The target is an HTH luxR-type domain-containing protein from an unclassified Methylosinus.

Target sequence: MSKKGLCFPGTNPADRLTPAEDQVMGLAAEGMTRKDIASALALREGTIHNRLSTIFDKLSARSMSEAVEAWRARREAA

Starting nanobody, numbered sequentially along the chain: QVQLQESGGGLVQAGGSLRLSCAVSGSDFIFNAMGWYRQAPGKQREFVASITSDGRTNYRDSVKGRFTISRDNAKNTVYLQMNSLKPEDTAVYYCNAVYNEDEDSGDFDDYWGQGTQVTVSS

The two are predicted to dock like this:
């Protein structure tokens, strides 16, 4: 759960992605790089990097490719 | 408090056009970006288009040349003009806005509408 938000409906307890994290992963799954995502949302790359770091921890991923694969699997299982 | 409300969805024949609108109320934020996402039944929500506060646009490849995103800052509203619609564009379309209040935190807030149905028949 992020400092700025509440858990939303459909999130898992401790390692659920927040809606903002889901948004970032949806863009990554479209093939966007960190730079592309930051540009599309008009955010600093550092902001996207920090979000991805948290996302990778929640998904137990070591790369963007692994993160996208895990993210898709979790959403399909739900 | 912040509310996003989509409108303009409906049923249209393939090759037709629709214009979606999304009005924001409950804030006077200058959002970093606003955009549109869509979700078909049984599928993942996917990016459609975004527009930044300074007017830069980004589009999903499959809609480039057919869809145009624009924003009216005075009305706090974002639009999606959808031309040459195809059955594969059928989905619920969601408005989104992104805001980074505290740049030092490295975080951002996201806001979503309830969605508007777009159905394209062949």
């Amino acid at each position: 759960m992020s400092k700025k938000g509440l858990c939303f409906p459909g999130t898992n307890p401790a390692d659920r992605l927040t809606p903002a994290e889901d948004q970032v992963m949806g863009l990554a799954a479209e093939g966007m790089t960190r730079k592309d995502i930051a540009s599309a949302l008009a955010l600093r790359e550092g902001t996207i990097h920090n979000r991805l770091s948290t996302i990778f921890d929640k998904l137990s991923a070591r790369s963007m490719s692994e993160a996208v694969e895990a993210w898709r699997a979790r959403r399909e299982a739900a | 408090q912040v509310q996003l409300q989509e409108s303009g969805g409906g049923l249209v024949q393939a090759g037709g056009s629709l214009r979606l609108s999304c009005a924001v109320s409950g804030s006077d934020f200058i959002f970093n970006a606003m955009g549109w996402y869509r979700q078909a039944p049984g599928k993942q929500r996917e990016f459609v288009a975004s527009i930044t506060s300074d007017g830069r646009t980004n589009y999903r490849d499959s809609v480039k040349g057919r869809f145009t995103i624009s924003r009216d800052n005075a009305k706090n509203t974002v639009y999606l003009q959808m031309n040459s619609l195809k059955p594969e564009d059928t989905a619920v379309y969601y408005c989104n806005a992104v805001y980074n209040e505290d740049e030092d935190s490295g975080d951002f807030d996201d806001y979503w509408g309830q969605g508007t149905q777009v159905t394209v028949s062949s």

Every structure and binding outcome here is a computational prediction, not a measurement.

In the first step, N58Y+V98L+D110N is predicted to favor binding and becomes the current lead. In CDR2, N58 rests only on target A40, while the larger tyrosine also covers M32, D36 and S39 and hydrogen-bonds to D36. In CDR3, position 98 moves from target L43 to L41, and 110 trades target P19 and A20 for a hydrogen bond to Q23. The wider footprint at 58 plausibly helps, but the whole pose shifts and no mutation is isolated.

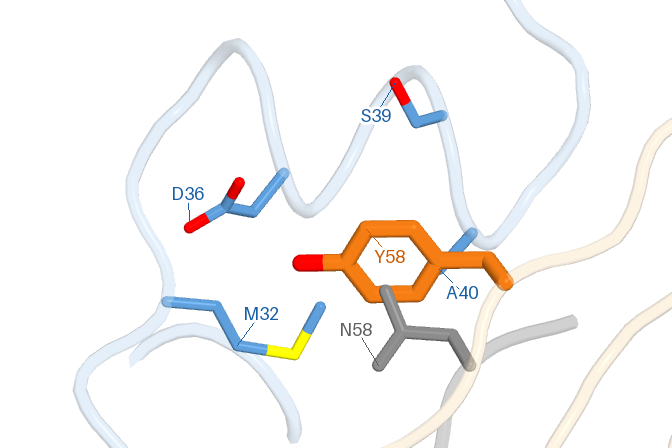
N58Y beside target M32, D36, S39 and A40, with the old side chain gray, the new one orange and the target blue. In every panel, a dashed line is a polar contact in that particular model; the text counts only contacts that most of the models share.

Y58L+N96S+L98K yields a binder expected to grip far less firmly than the current lead, and is dropped. No reliable pose emerges. The mutations remove the ring at 58, shorten the CDR3 side chain that hydrogen-bonds to target Q23, and put a charge where leucine meets target L41. Any of these could be costly.

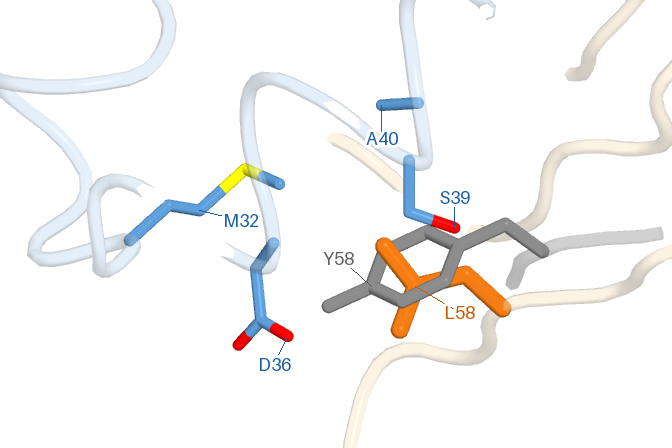
Y58L with target M32, D36, S39 and A40.

There is reason to expect that N32Y+Y58F+N96P makes binding much weaker, so the lead stands. The binder again cannot be placed with confidence. Y32 adds bulk where CDR1 only grazes target A42, and F58 lacks the hydroxyl that reaches target D36. Proline at 96 cannot supply the hydrogen bond to target Q23 and may distort the base of CDR3.

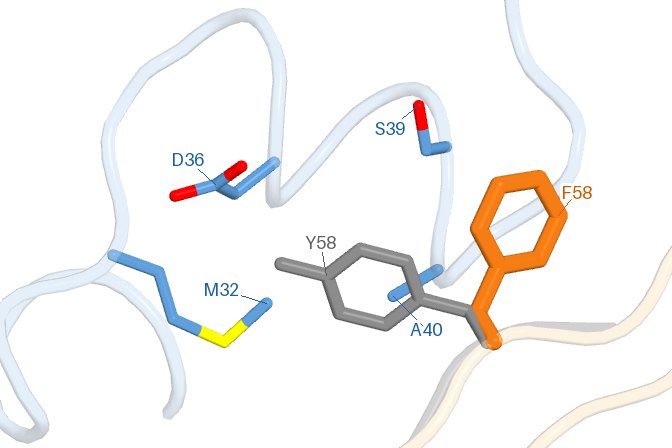
Y58F, laid onto the earlier pose, with target M32, D36, S39 and A40.

The next step is T52E+D107N, and the predicted outcome is a steep decline, with no dependable pose. It is not kept. In the lead, T52 of CDR2 sits against target A42, and D107 of CDR3 forms a salt bridge with target R51. A glutamate may fit poorly beside the small, nonpolar alanine, and asparagine gives up the charge pairing.

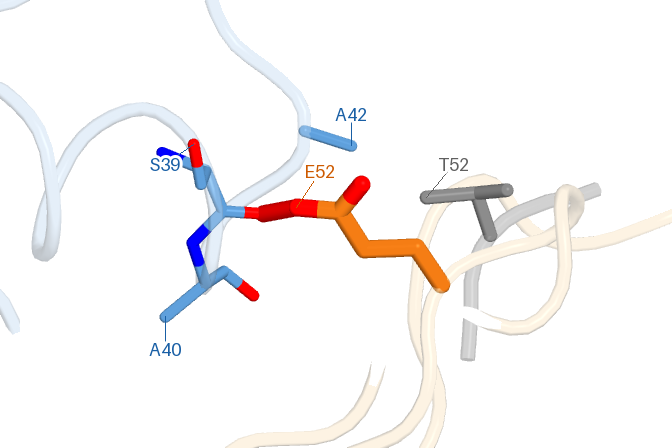
T52E with target S39, A40 and A42.

With A33D+S105Q+G106I, the binder is predicted to hold much more loosely, its placement is uncertain, and the lead stays. A33 in CDR1 lies at the edge of target A40, L41 and A42, a nonpolar stretch with little to offer a carboxylate. In CDR3, S105 has no consistent partner, while G106 skims target T47 and R51, where isoleucine could crowd or stiffen the loop.

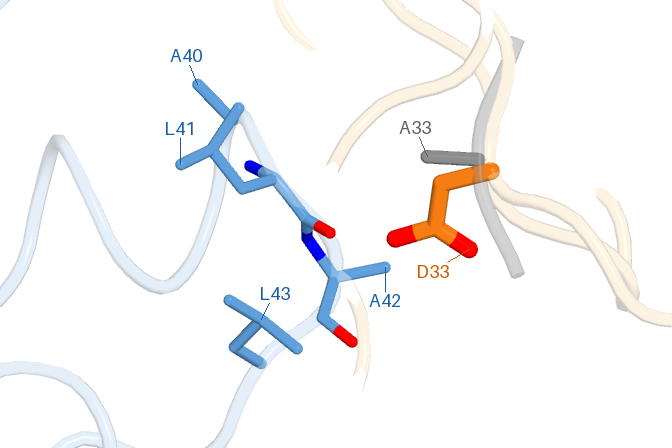
A33D, laid onto the earlier pose, with target A40, L41, A42 and L43.

Set against the current lead, A33V+E101P comes out far better in the prediction and takes its place. The contacts hardly explain this. V33 brushes target A40, L41 and A42 just as alanine does, and CDR3 position 101 has no steady partner before or after. Elsewhere, framework Q44 gains a hydrogen bond to target R75, and binder T52 eases off target A42. Valine may fill space better, or proline may steady the loop.

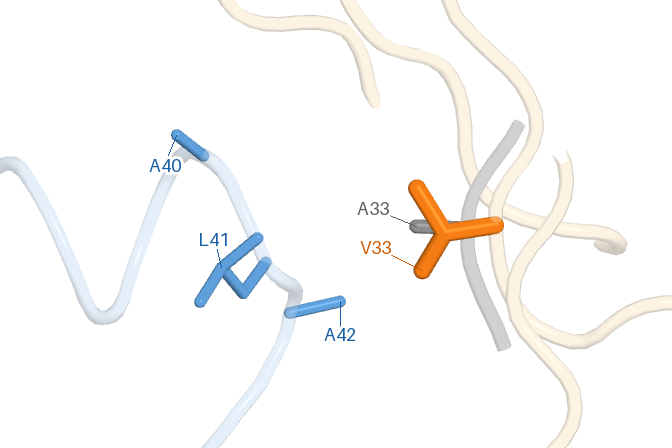
A33V with target A40, L41 and A42.

Y58F+N100A has a roughly neutral predicted influence on binding, so the lead is unchanged. F58 still covers target M32, D36, S39 and A40 without the hydrogen bond to D36, and A100 loses only a faint CDR3 contact with target L43. This suggests that the ring matters more than the hydroxyl, and that Y58F is probably not what undermines N32Y+Y58F+N96P.

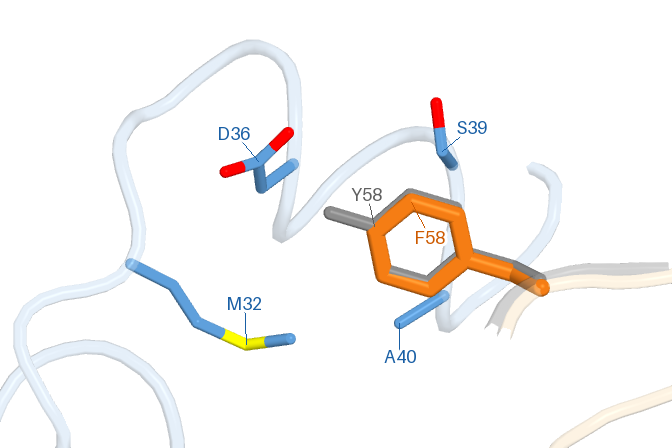
Y58F with target M32, D36, S39 and A40.

Y58W+D104N+D107A gives a binder modelled to grip far less firmly than the current lead, and is set aside without a trustworthy pose. The two CDR3 mutations remove the charges behind the salt bridges from D104 to target R44 and from D107 to target R51. Tryptophan may also be too large for the site at 58, though its effect cannot be separated.

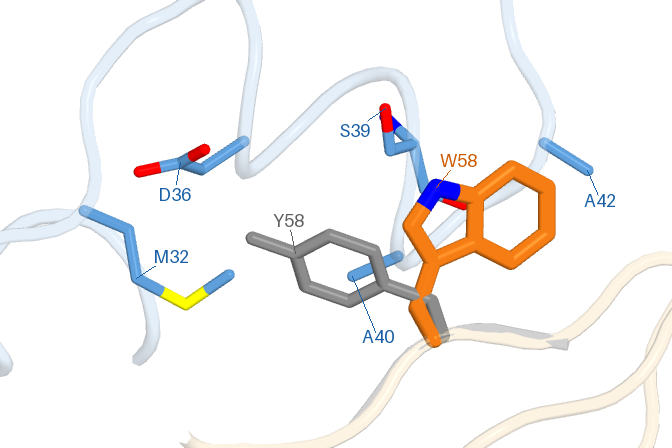
Y58W, laid onto the earlier pose, with target M32, D36, S39, A40 and A42.

Y58I+F108W+D109Y can be expected to make binding much weaker, and is not adopted. I58 keeps target S39 and A40 but lets go of M32 and D36. In CDR3, W108 retains target A20 and L43 while exchanging L41 for V24 and R51, and 109 remains without a steady partner. Framework Y37 also leaves target L27. The smaller footprint at 58 is one plausible cost.

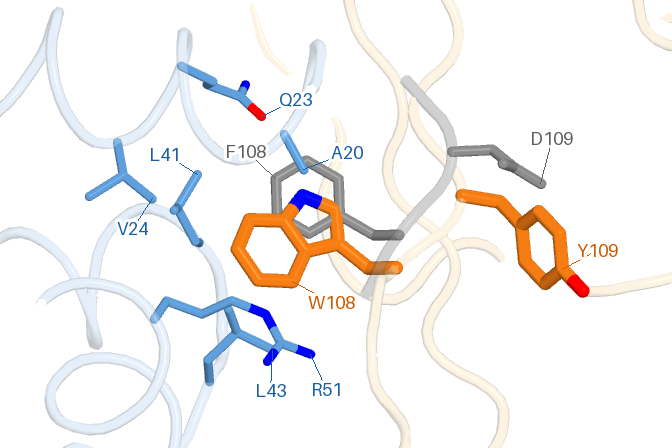
F108W+D109Y with target A20, Q23, V24, L41, L43 and R51.

Another step makes N32D+V33A+Y58N, and the computed result is a sharp decline that leaves the lead in place. N58 hydrogen-bonds to target S39 and touches A40, but reaches neither M32 nor D36. In CDR1, D32 only grazes target A42, while A33 settles against target L41. Two of these mutations reverse parts of earlier gains, and the new contacts apparently do not compensate.

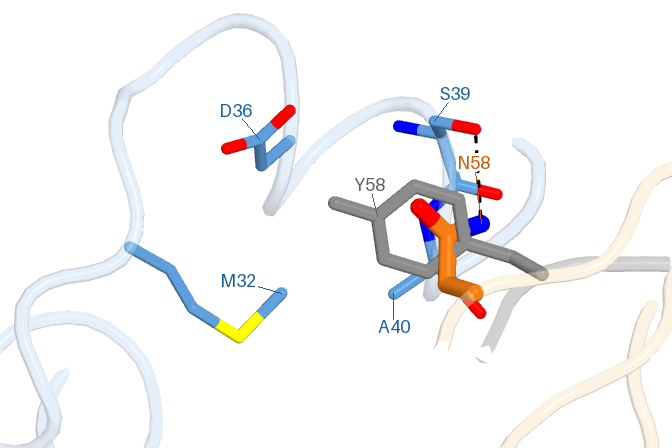
Y58N with target M32, D36, S39 and A40.

As for S50K+Y58F+E103N, the binder is predicted to hold more loosely than the current lead, which stays. In CDR2, K50 lies against target L27 and A40, replacing serine's hydrogen bond to the A40 backbone. F58 keeps the ring's packing, and CDR3 position 103 remains peripheral, near target R44. Since Y58F is tolerated alongside N100A, the long, charged lysine in a nonpolar spot is the likeliest suspect.

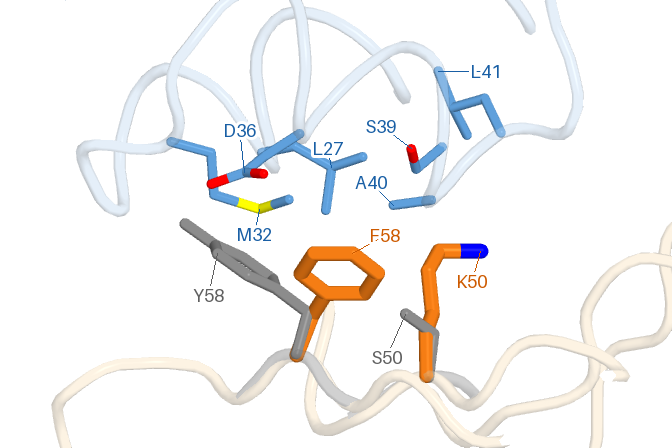
Y58F+S50K, with the old binder laid onto the new pose, near target L27, M32, D36, S39, A40 and L41.

Compared with the current lead, Y58R+D104W+D107E is predicted to be far worse, has no settled pose, and is discarded. Arginine could in principle pair with target D36 but gives up the aromatic ring. W104 cannot form the salt bridge to target R44. E107 keeps its charge, though the extra length may misalign it with target R51.

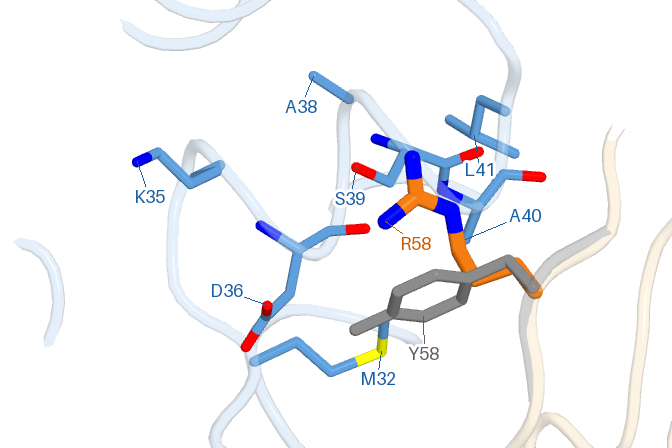
Y58R, laid onto the earlier pose, with target M32, K35, D36, A38, S39, A40 and L41.

D28T+T52S+N100Y is predicted to favor binding and is carried forward as the current lead. Where N100 only skims target L43, tyrosine packs against it and hydrogen-bonds to the backbone of L41. CDR1 position 28 stays off the interface, and 52 still just brushes target A42. Nearby, binder V33 takes over from L98 against target L41, and F108 moves from target L43 to V24. Y100 is the most visible explanation, although it is not tested alone.

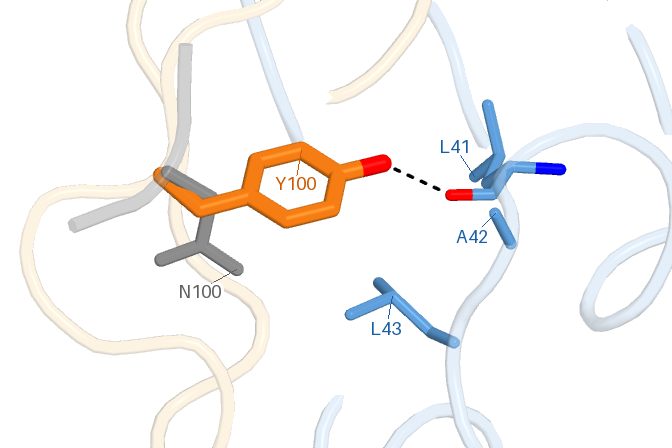
N100Y with target L41, A42 and L43.

L98F+Y100P+D104G produces a binder expected to grip far less firmly than the current lead, and is not retained. P100 still meets target L43 but loses the hydrogen bond to L41. F98 presses on target L41 as binder V33 leaves it, and G104 gives up a faint contact with target T47. Adding a proline and a glycine may also reshape CDR3.

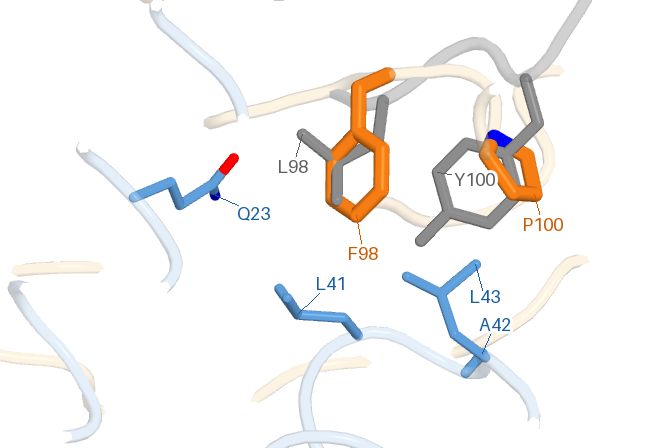
Y100P+L98F with target Q23, L41, A42 and L43.

There are grounds to expect that Y58N+E103P makes binding weaker, so the lead holds. N58 keeps target S39 and A40 and hydrogen-bonds to the S39 backbone, but loses D36. Position 103 only skirts target L43 and T47 either way. The drop comes even though binder D107 regains its salt bridge to target R51, again suggesting that the ring at 58 is valuable.

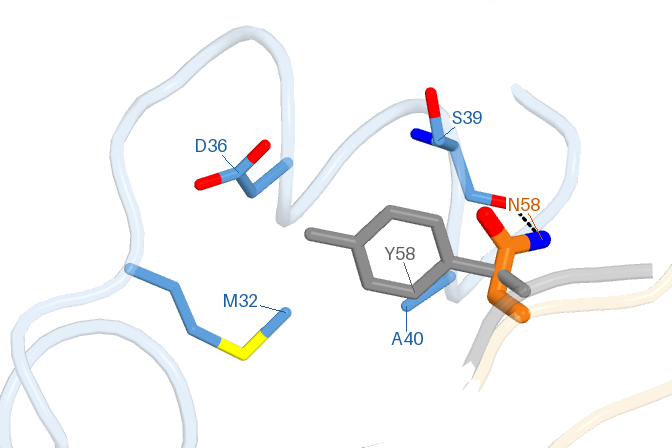
Y58N with target M32, D36, S39 and A40.

The binder then receives L98I+D107G+D109Y, and the predicted outcome is a large decline, so it is not kept. Locally little changes: I98 grazes target Q23 and L41 as leucine does, G107 loses light contacts with target T18, A20 and R51, and 109 still has no steady partner. However, binder F108 loses its packing on target Q23, V24 and L41, which suggests that its neighbors help position it.

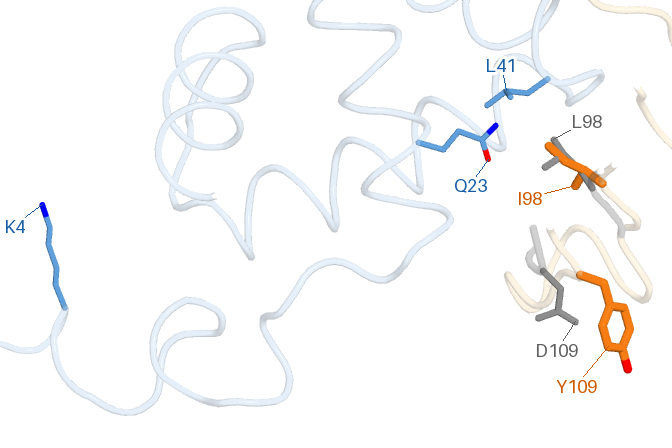
L98I+D109Y with target K4, Q23 and L41.

The best design overall combines N58Y+V98L+D110N, A33V+E101P and D28T+T52S+N100Y. Its interface is modelled with confidence, and it is predicted to bind far better than the starting nanobody.

Final sequence: QVQLQESGGGLVQAGGSLRLSCAVSGSTFIFNVMGWYRQAPGKQREFVASISSDGRTYYRDSVKGRFTISRDNAKNTVYLQMNSLKPEDTAVYYCNALYYPDEDSGDFDNYWGQGTQVTVSS

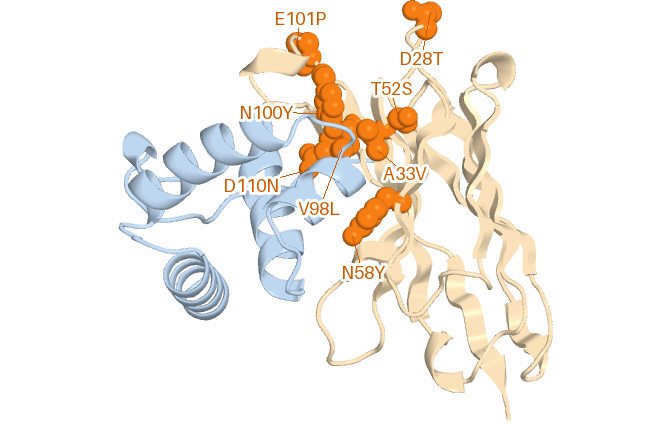
The final complex, with the target pale blue, the binder pale orange and side chains that differ from the start as orange spheres.

For this target, the predictions favor tyrosine or phenylalanine at binder position 58, lying across target D36, S39 and A40. Around target L41 and L43, they favor a small nonpolar V33 and an aromatic, hydrogen-bonding Y100, with P101 beside it. F108 covers target A20, Q23, V24 and L41, and a small polar S50 bonds to the target A40 backbone. Target Q23 takes hydrogen bonds from binder Y37, N96 and N110. The framework contributes too, though it is never varied: F47 lies on target L27, M32 and A40, R60 pairs with target E30, and Q44 bonds to target R75.

The predictions disfavor nonaromatic residues or tryptophan at binder position 58, charges at 33, 50, 52 or 98, and replacing N96, D104 or D107. Every step that alters D107 fares far worse, even though its salt bridge comes and goes. Because all mutations are tested in groups, these preferences are inferences rather than isolated effects.